# Interface replacements in a nanobody against a DUF1330 protein

The starting design is a nanobody (VHH) modelled against a DUF1330 domain-containing protein from Gammaproteobacteria, where it sits across a patch of strands and neighbouring loops.

Starting design: EVQLLESGGGEVQPGGSLRLSCAASGFTFSQQYMHWYRQAPGKQREWVSTITNNGYTSYASSVKGRFTISRDNAKNTLYLQMSSLRAEDTAVYYCAKEGVDRSKFIMEFYWGQGTLVTVKP

Target: MEQKTPAYFIFNVTIHDYEAIKPYQEKVSSTYKPYGGKALVLTNNFETIEGNPLQGHLVILQFEDIQQAHAWHGSKAYQEILPYREKASTTNAWLVEGIFTK

Residues are numbered sequentially along each chain, not by an antibody scheme. The binder surrounds target Tyr18 with His35, Trp47, Thr50 and Phe109, while its Glu98 hydrogen-bonds to target Tyr18, Asn44 and His57. In CDR1, Tyr33 lies against target Asn44 and His57, and Gln31 hydrogen-bonds to target Asn45. In CDR3, Val100 and Met107 cover target Leu42, and Phe105 rests on target Ala39.

All structures and binding outcomes here come from computation, and none is measured. Each variant is built on the running best and compared with it.

## 1. E98D + V100P

These CDR3 replacements alter Glu98, with its bonds to target Tyr18, Asn44 and His57, and Val100, which meets target Leu42. The variant comes out behind the starting design in the prediction. No reliable binding pose emerges. Aspartate may be too short and proline may distort the loop, but their effects cannot be separated.

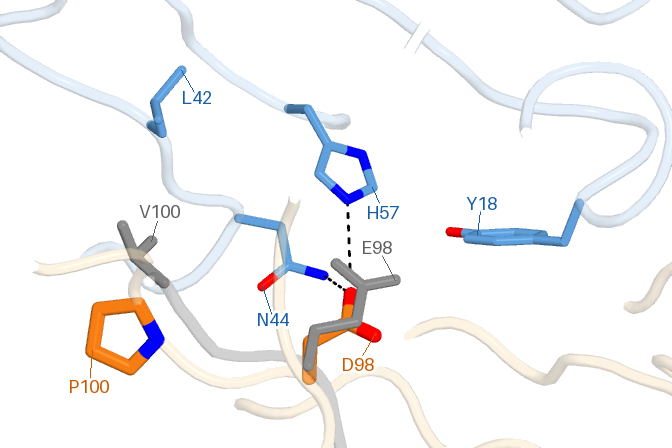
E98D + V100P with target Tyr18, Leu42, Asn44 and His57, showing old side chains in gray, new ones in orange and target residues in blue. In every panel, a dashed line is a polar contact in that particular model; only those that persist from model to model count as bonds in the text.

## 2. Y56T

Tyr56 in CDR2 only grazes target Gln55. Threonine is superior by the score, and this variant becomes the running best. Thr56 makes no lasting contact, but the backbone of binder Trp47 gains a hydrogen bond to target Glu19. Removing a bulky ring may let the binder settle more favorably.

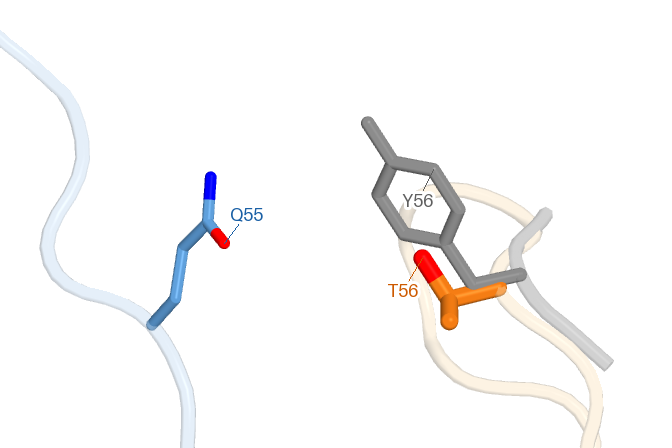
Y56T beside target Gln55.

## 3. I106F

Ile106 in CDR3 makes marginal contact with target Leu42. The prediction is about level with phenylalanine, so isoleucine stays. The ring likewise just brushes Leu42, suggesting that extra hydrophobic bulk finds little to cover.

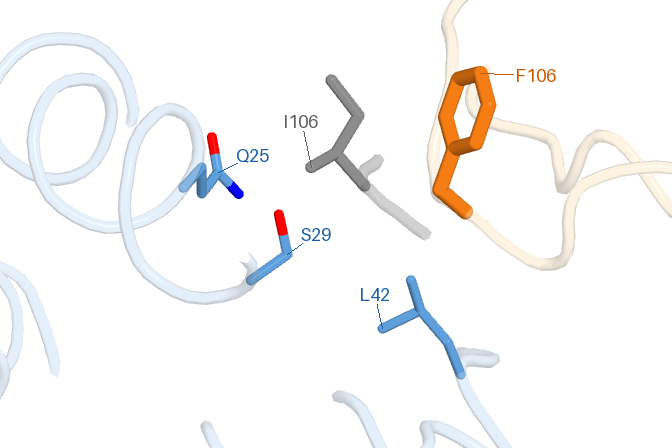
I106F with target Gln25, Ser29 and Leu42.

## 4. T50I + S58I

In CDR2, Thr50 lies against target Tyr18 and Ser58 lightly touches target His16. With isoleucine at both positions, the variant is far inferior by the score and is dropped. It cannot be placed confidently on the target. Crowding around target Tyr18 is plausible, though either replacement could be responsible.

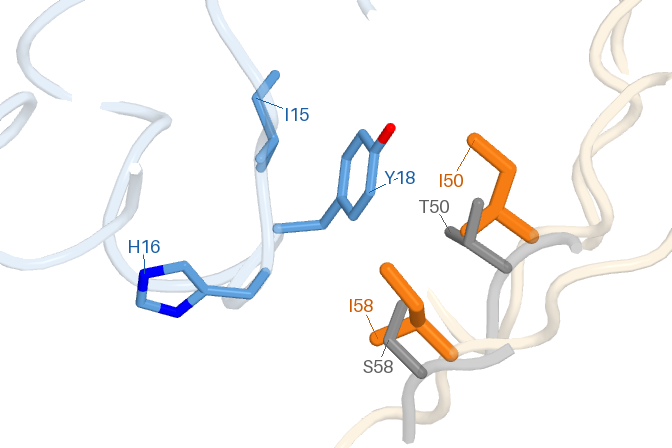
T50I + S58I with target Ile15, His16 and Tyr18.

## 5. S103T

Ser103 in CDR3 has no persistent contact with the target. Threonine leaves the score essentially unchanged and is not adopted. It also finds no partner, so its added methyl group probably lies outside the interface.

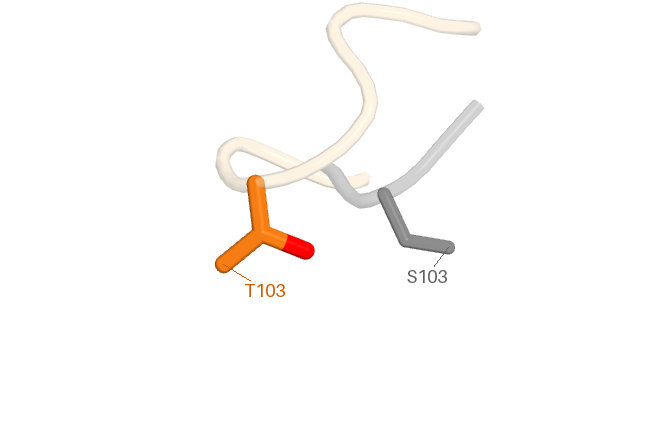
S103T, with the old binder laid onto the new pose and no target residue near enough to draw.

## 6. E98V

This replacement changes binder Glu98 alone, the hydrogen-bond partner of target Tyr18, Asn44 and His57. The variant falls far behind in the prediction and is set aside. No dependable pose is found. Valine's short, nonpolar side chain cannot accept hydrogen bonds, which suggests that the glutamate network anchors the interface.

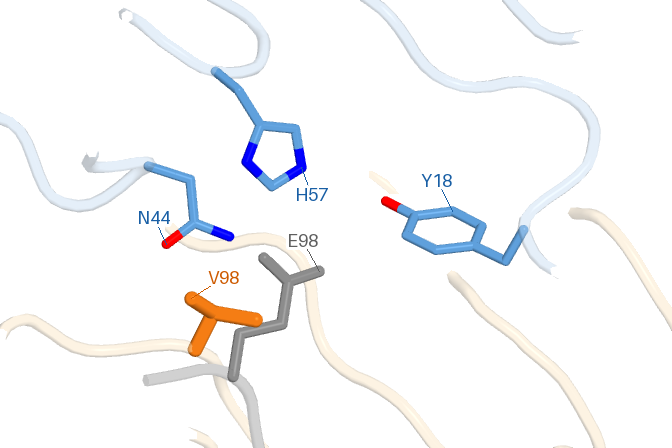
E98V with target Tyr18, Asn44 and His57.

## 7. I106E

Binder Ile106, still only brushing target Leu42, becomes glutamate. This variant comes out ahead and is the new running best. Glu106 lies against target Ser29, hydrogen-bonds to it and forms a salt bridge with target Lys33. These helix contacts, whose polar bonds neither isoleucine nor phenylalanine can supply, appear to outweigh a lost hydrogen bond between binder Asn54 and target Gln55.

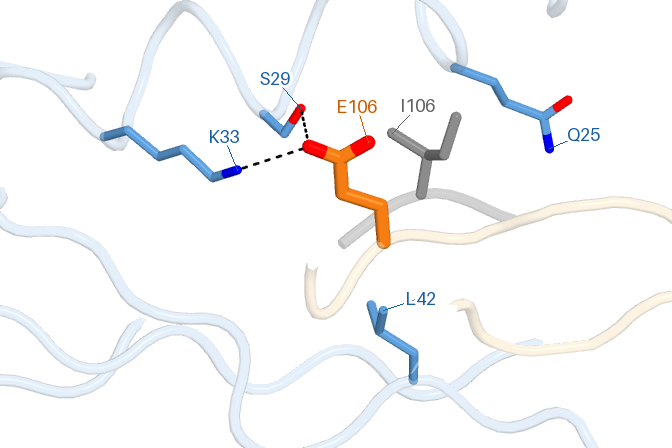
I106E with target Gln25, Ser29, Lys33 and Leu42.

## 8. V100M

Val100 in CDR3 rests on target Leu42. By the score, methionine is inferior, and valine remains. Met100 still covers Leu42 and binder Asn54 regains its bond to target Gln55, but binder Gln31 loses both its bond and its packing with target Asn45. The longer side chain may nudge CDR1 away from that loop.

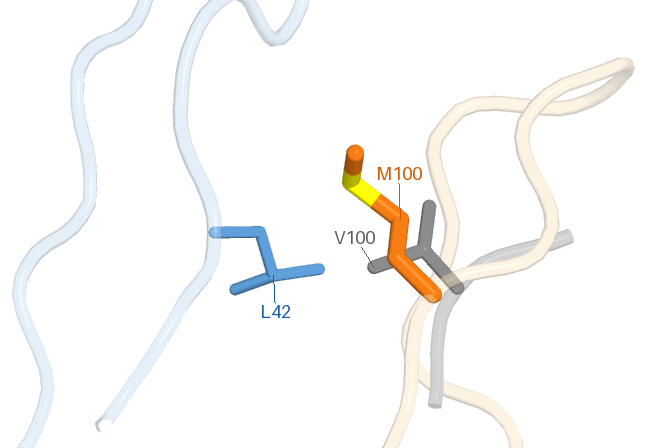
V100M beside target Leu42.

## 9. Y33L

Tyr33 in CDR1 lies against target Asn44 and His57 and hydrogen-bonds to the backbone of target Gly56. Leucine comes out behind and is not kept. Of those partners, Leu33 retains only Asn44. Binder Gln31 trades its bond to target Asn45 for contacts with target Phe46 and Glu47. Bonds from binder Glu98 to target Tyr18 and from the binder's Arg45 backbone to target Lys22 also disappear, so the tyrosine probably helps align the wider interface.

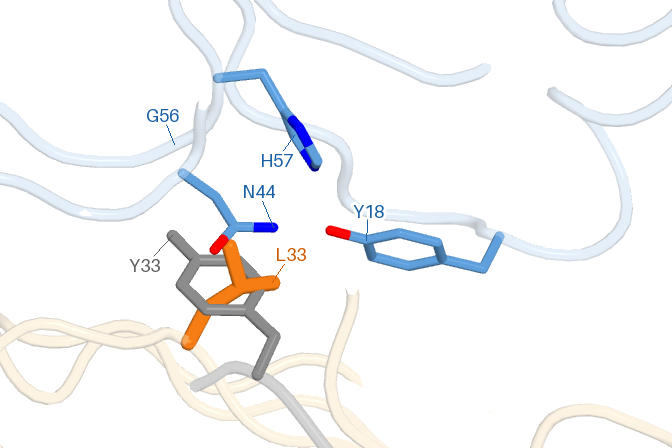
Y33L with target Tyr18, Asn44, Gly56 and His57.

## 10. N54F

Asn54 in CDR2 just reaches target Gln55. Phenylalanine roughly ties with it in the prediction, leaving the running best unchanged. The ring settles against target Pro53 and Gln55, while binder Gln31 loses its packing with target Asn45. Gain and loss may cancel.

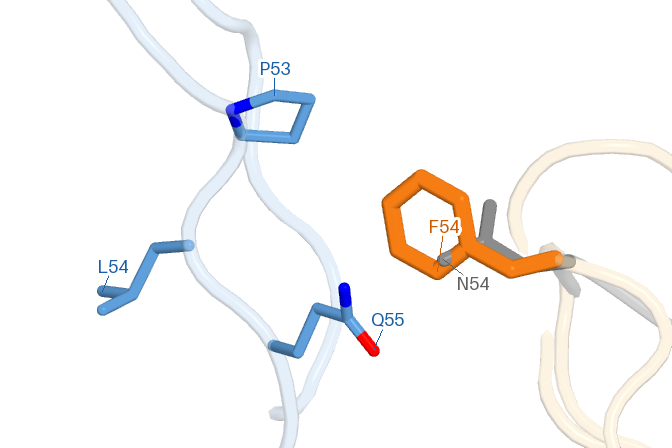
N54F with target Pro53, Leu54 and Gln55.

## 11. H35F + N54D

His35 in CDR1 adjoins target Tyr18, and binder Asn54 skims target Gln55. The pair is far inferior by the score and is discarded. Phe35 still meets Tyr18 and Asp54 hydrogen-bonds to Gln55, but binder Gln31 loses its hold on target Asn45, and the binder's Arg45 backbone loses its bond to target Lys22. The larger ring may displace the binder, although neither replacement is tested alone.

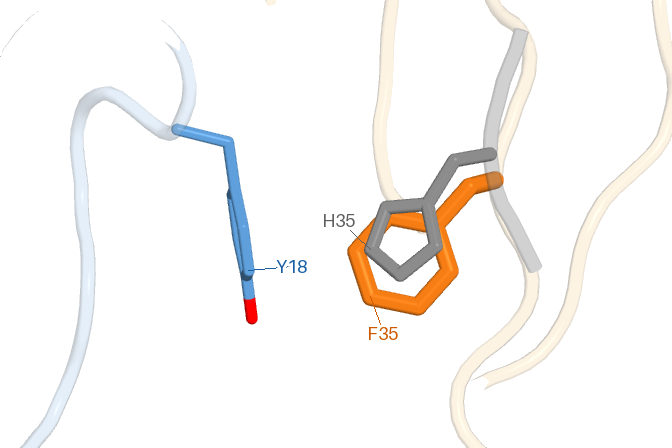
H35F beside target Tyr18.

## 12. Y33K + F109M

Binder Tyr33 engages target Asn44, Gly56 and His57, while Phe109 in CDR3 now only grazes target Tyr18. Replacing both puts the variant behind in the prediction, and neither change is kept. The pose shifts: binder Lys33 has no stable contact, and Met109 lies against target Tyr18 as binder His35 leaves it. Binder Gln32 and the Glu98 backbone gain bonds to target Asn44, but Gln31 releases target Asn45. Losing the tyrosine is a likely contributor, given Y33L.

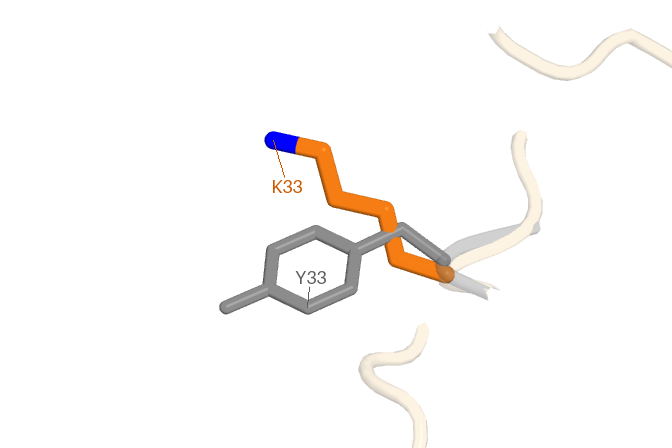
Y33K, with the old binder laid onto the new pose and no target residue close enough to show.

## 13. F109T

Binder Phe109, in light contact with target Tyr18, becomes threonine. The variant comes out far behind, so phenylalanine stays. Thr109 merely brushes target Lys22. Hydrogen bonds vanish between binder Glu98 and target Tyr18, and from the binder's Arg45 and Trp47 backbones to target Lys22 and Glu19, respectively. The ring may support the surrounding interface more than its direct contact implies.

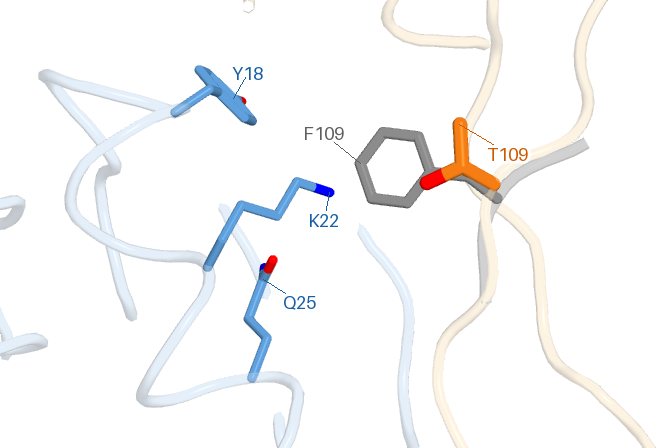
F109T with target Tyr18, Lys22 and Gln25.

## 14. Y33H + T50A

Binder Tyr33 contacts target Asn44, Gly56 and His57, and binder Thr50 borders target Tyr18. By the score, this variant is far inferior, and the running best stands. Its pose is too uncertain to interpret. Both side chains shrink, possibly removing support at neighbouring parts of the site.

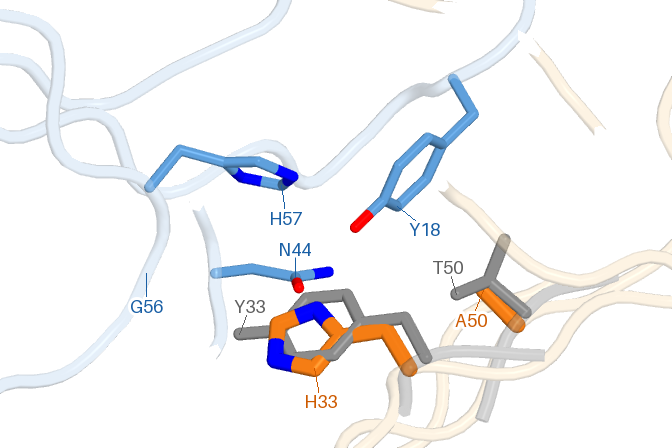
Y33H + T50A with target Tyr18, Asn44, Gly56 and His57.

## 15. S58Y + F105R

Ser58 in CDR2 skims target His16, and Phe105 in CDR3 now makes only glancing contact with target Tyr32, Ala39 and Leu42. The pair comes out ahead in the prediction, and both replacements join the running best. Tyr58 rests against target His16. Arg105 lies along target Lys38 and Ala39 and hydrogen-bonds to the Ala39 backbone, while binder Asn53 gains a bond to the backbone of target Asn44. Together these gains seem to outweigh placing arginine near the positive Lys38.

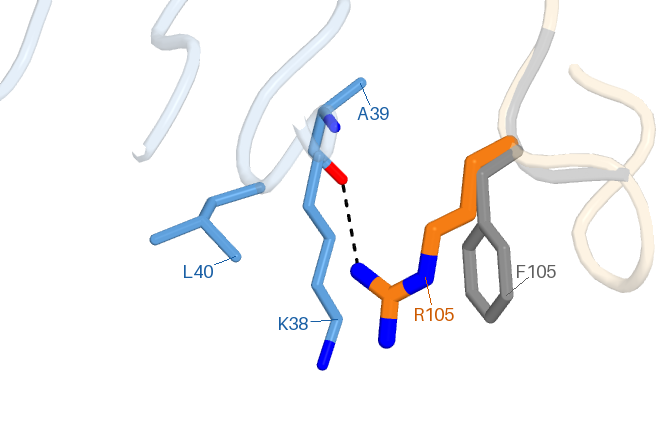
F105R with target Lys38, Ala39 and Leu40.

## 16. R105I

Binder Arg105 bonds to the backbone of target Ala39 and sits near the like charge of target Lys38. Isoleucine is inferior by the score, so arginine is retained. Ile105 only grazes target Tyr32, Ala39 and Leu42, and binder Asn53 loses its bond to target Asn44. Arginine's reach and hydrogen bonding probably matter more than the repulsion, though the separate contribution of binder Tyr58 remains unknown.

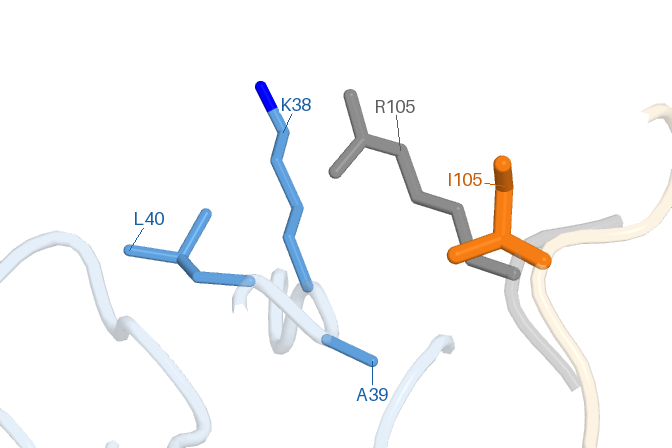
R105I with target Lys38, Ala39 and Leu40.

## The overall best and what the target favors

The overall best carries Y56T + S58Y + F105R + I106E. It comes out far ahead of the starting design in the prediction, with a confidently modelled interface.

Final design: EVQLLESGGGEVQPGGSLRLSCAASGFTFSQQYMHWYRQAPGKQREWVSTITNNGTTYYASSVKGRFTISRDNAKNTLYLQMSSLRAEDTAVYYCAKEGVDRSKREMEFYWGQGTLVTVKP

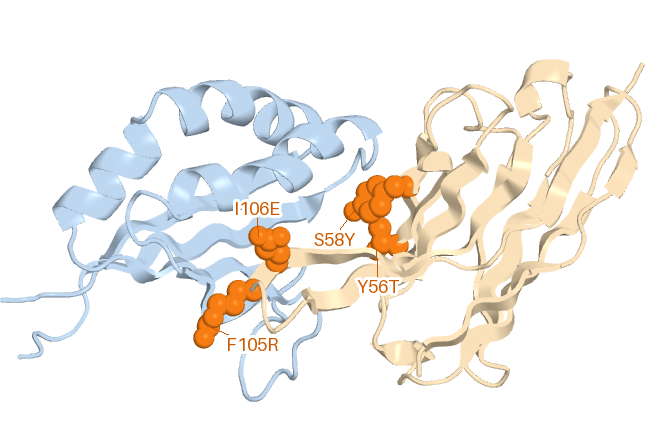
The final complex, with the target in pale blue, the binder in pale orange and side chains that differ from the start as orange spheres.

The predictions favor a binder organized around target Tyr18, Asn44 and His57. That means glutamate at binder position 98 for hydrogen bonding, tyrosine at 33 for packing, and phenylalanine at 109 as a likely support. Binder His35, Trp47 and Thr50 line target Tyr18 and are best preserved, although 35 and 50 are changed only in pairs and 47 is untested. Target Leu42 suits the hydrophobic cover of binder Val100 and Met107.

Around this core, the predictions favor glutamate at binder position 106 facing target Ser29 and Lys33, arginine at 105 reaching the target backbone, with tyrosine at 58 as its companion, and a small threonine at 56. Aromatic bulk at 54 or 106 brings no clear predicted benefit. They disfavor lengthening Val100 to methionine, placing isoleucine at 105 or replacing Tyr33, and most strongly among single replacements, giving up the carboxylate at 98 or the ring at 109.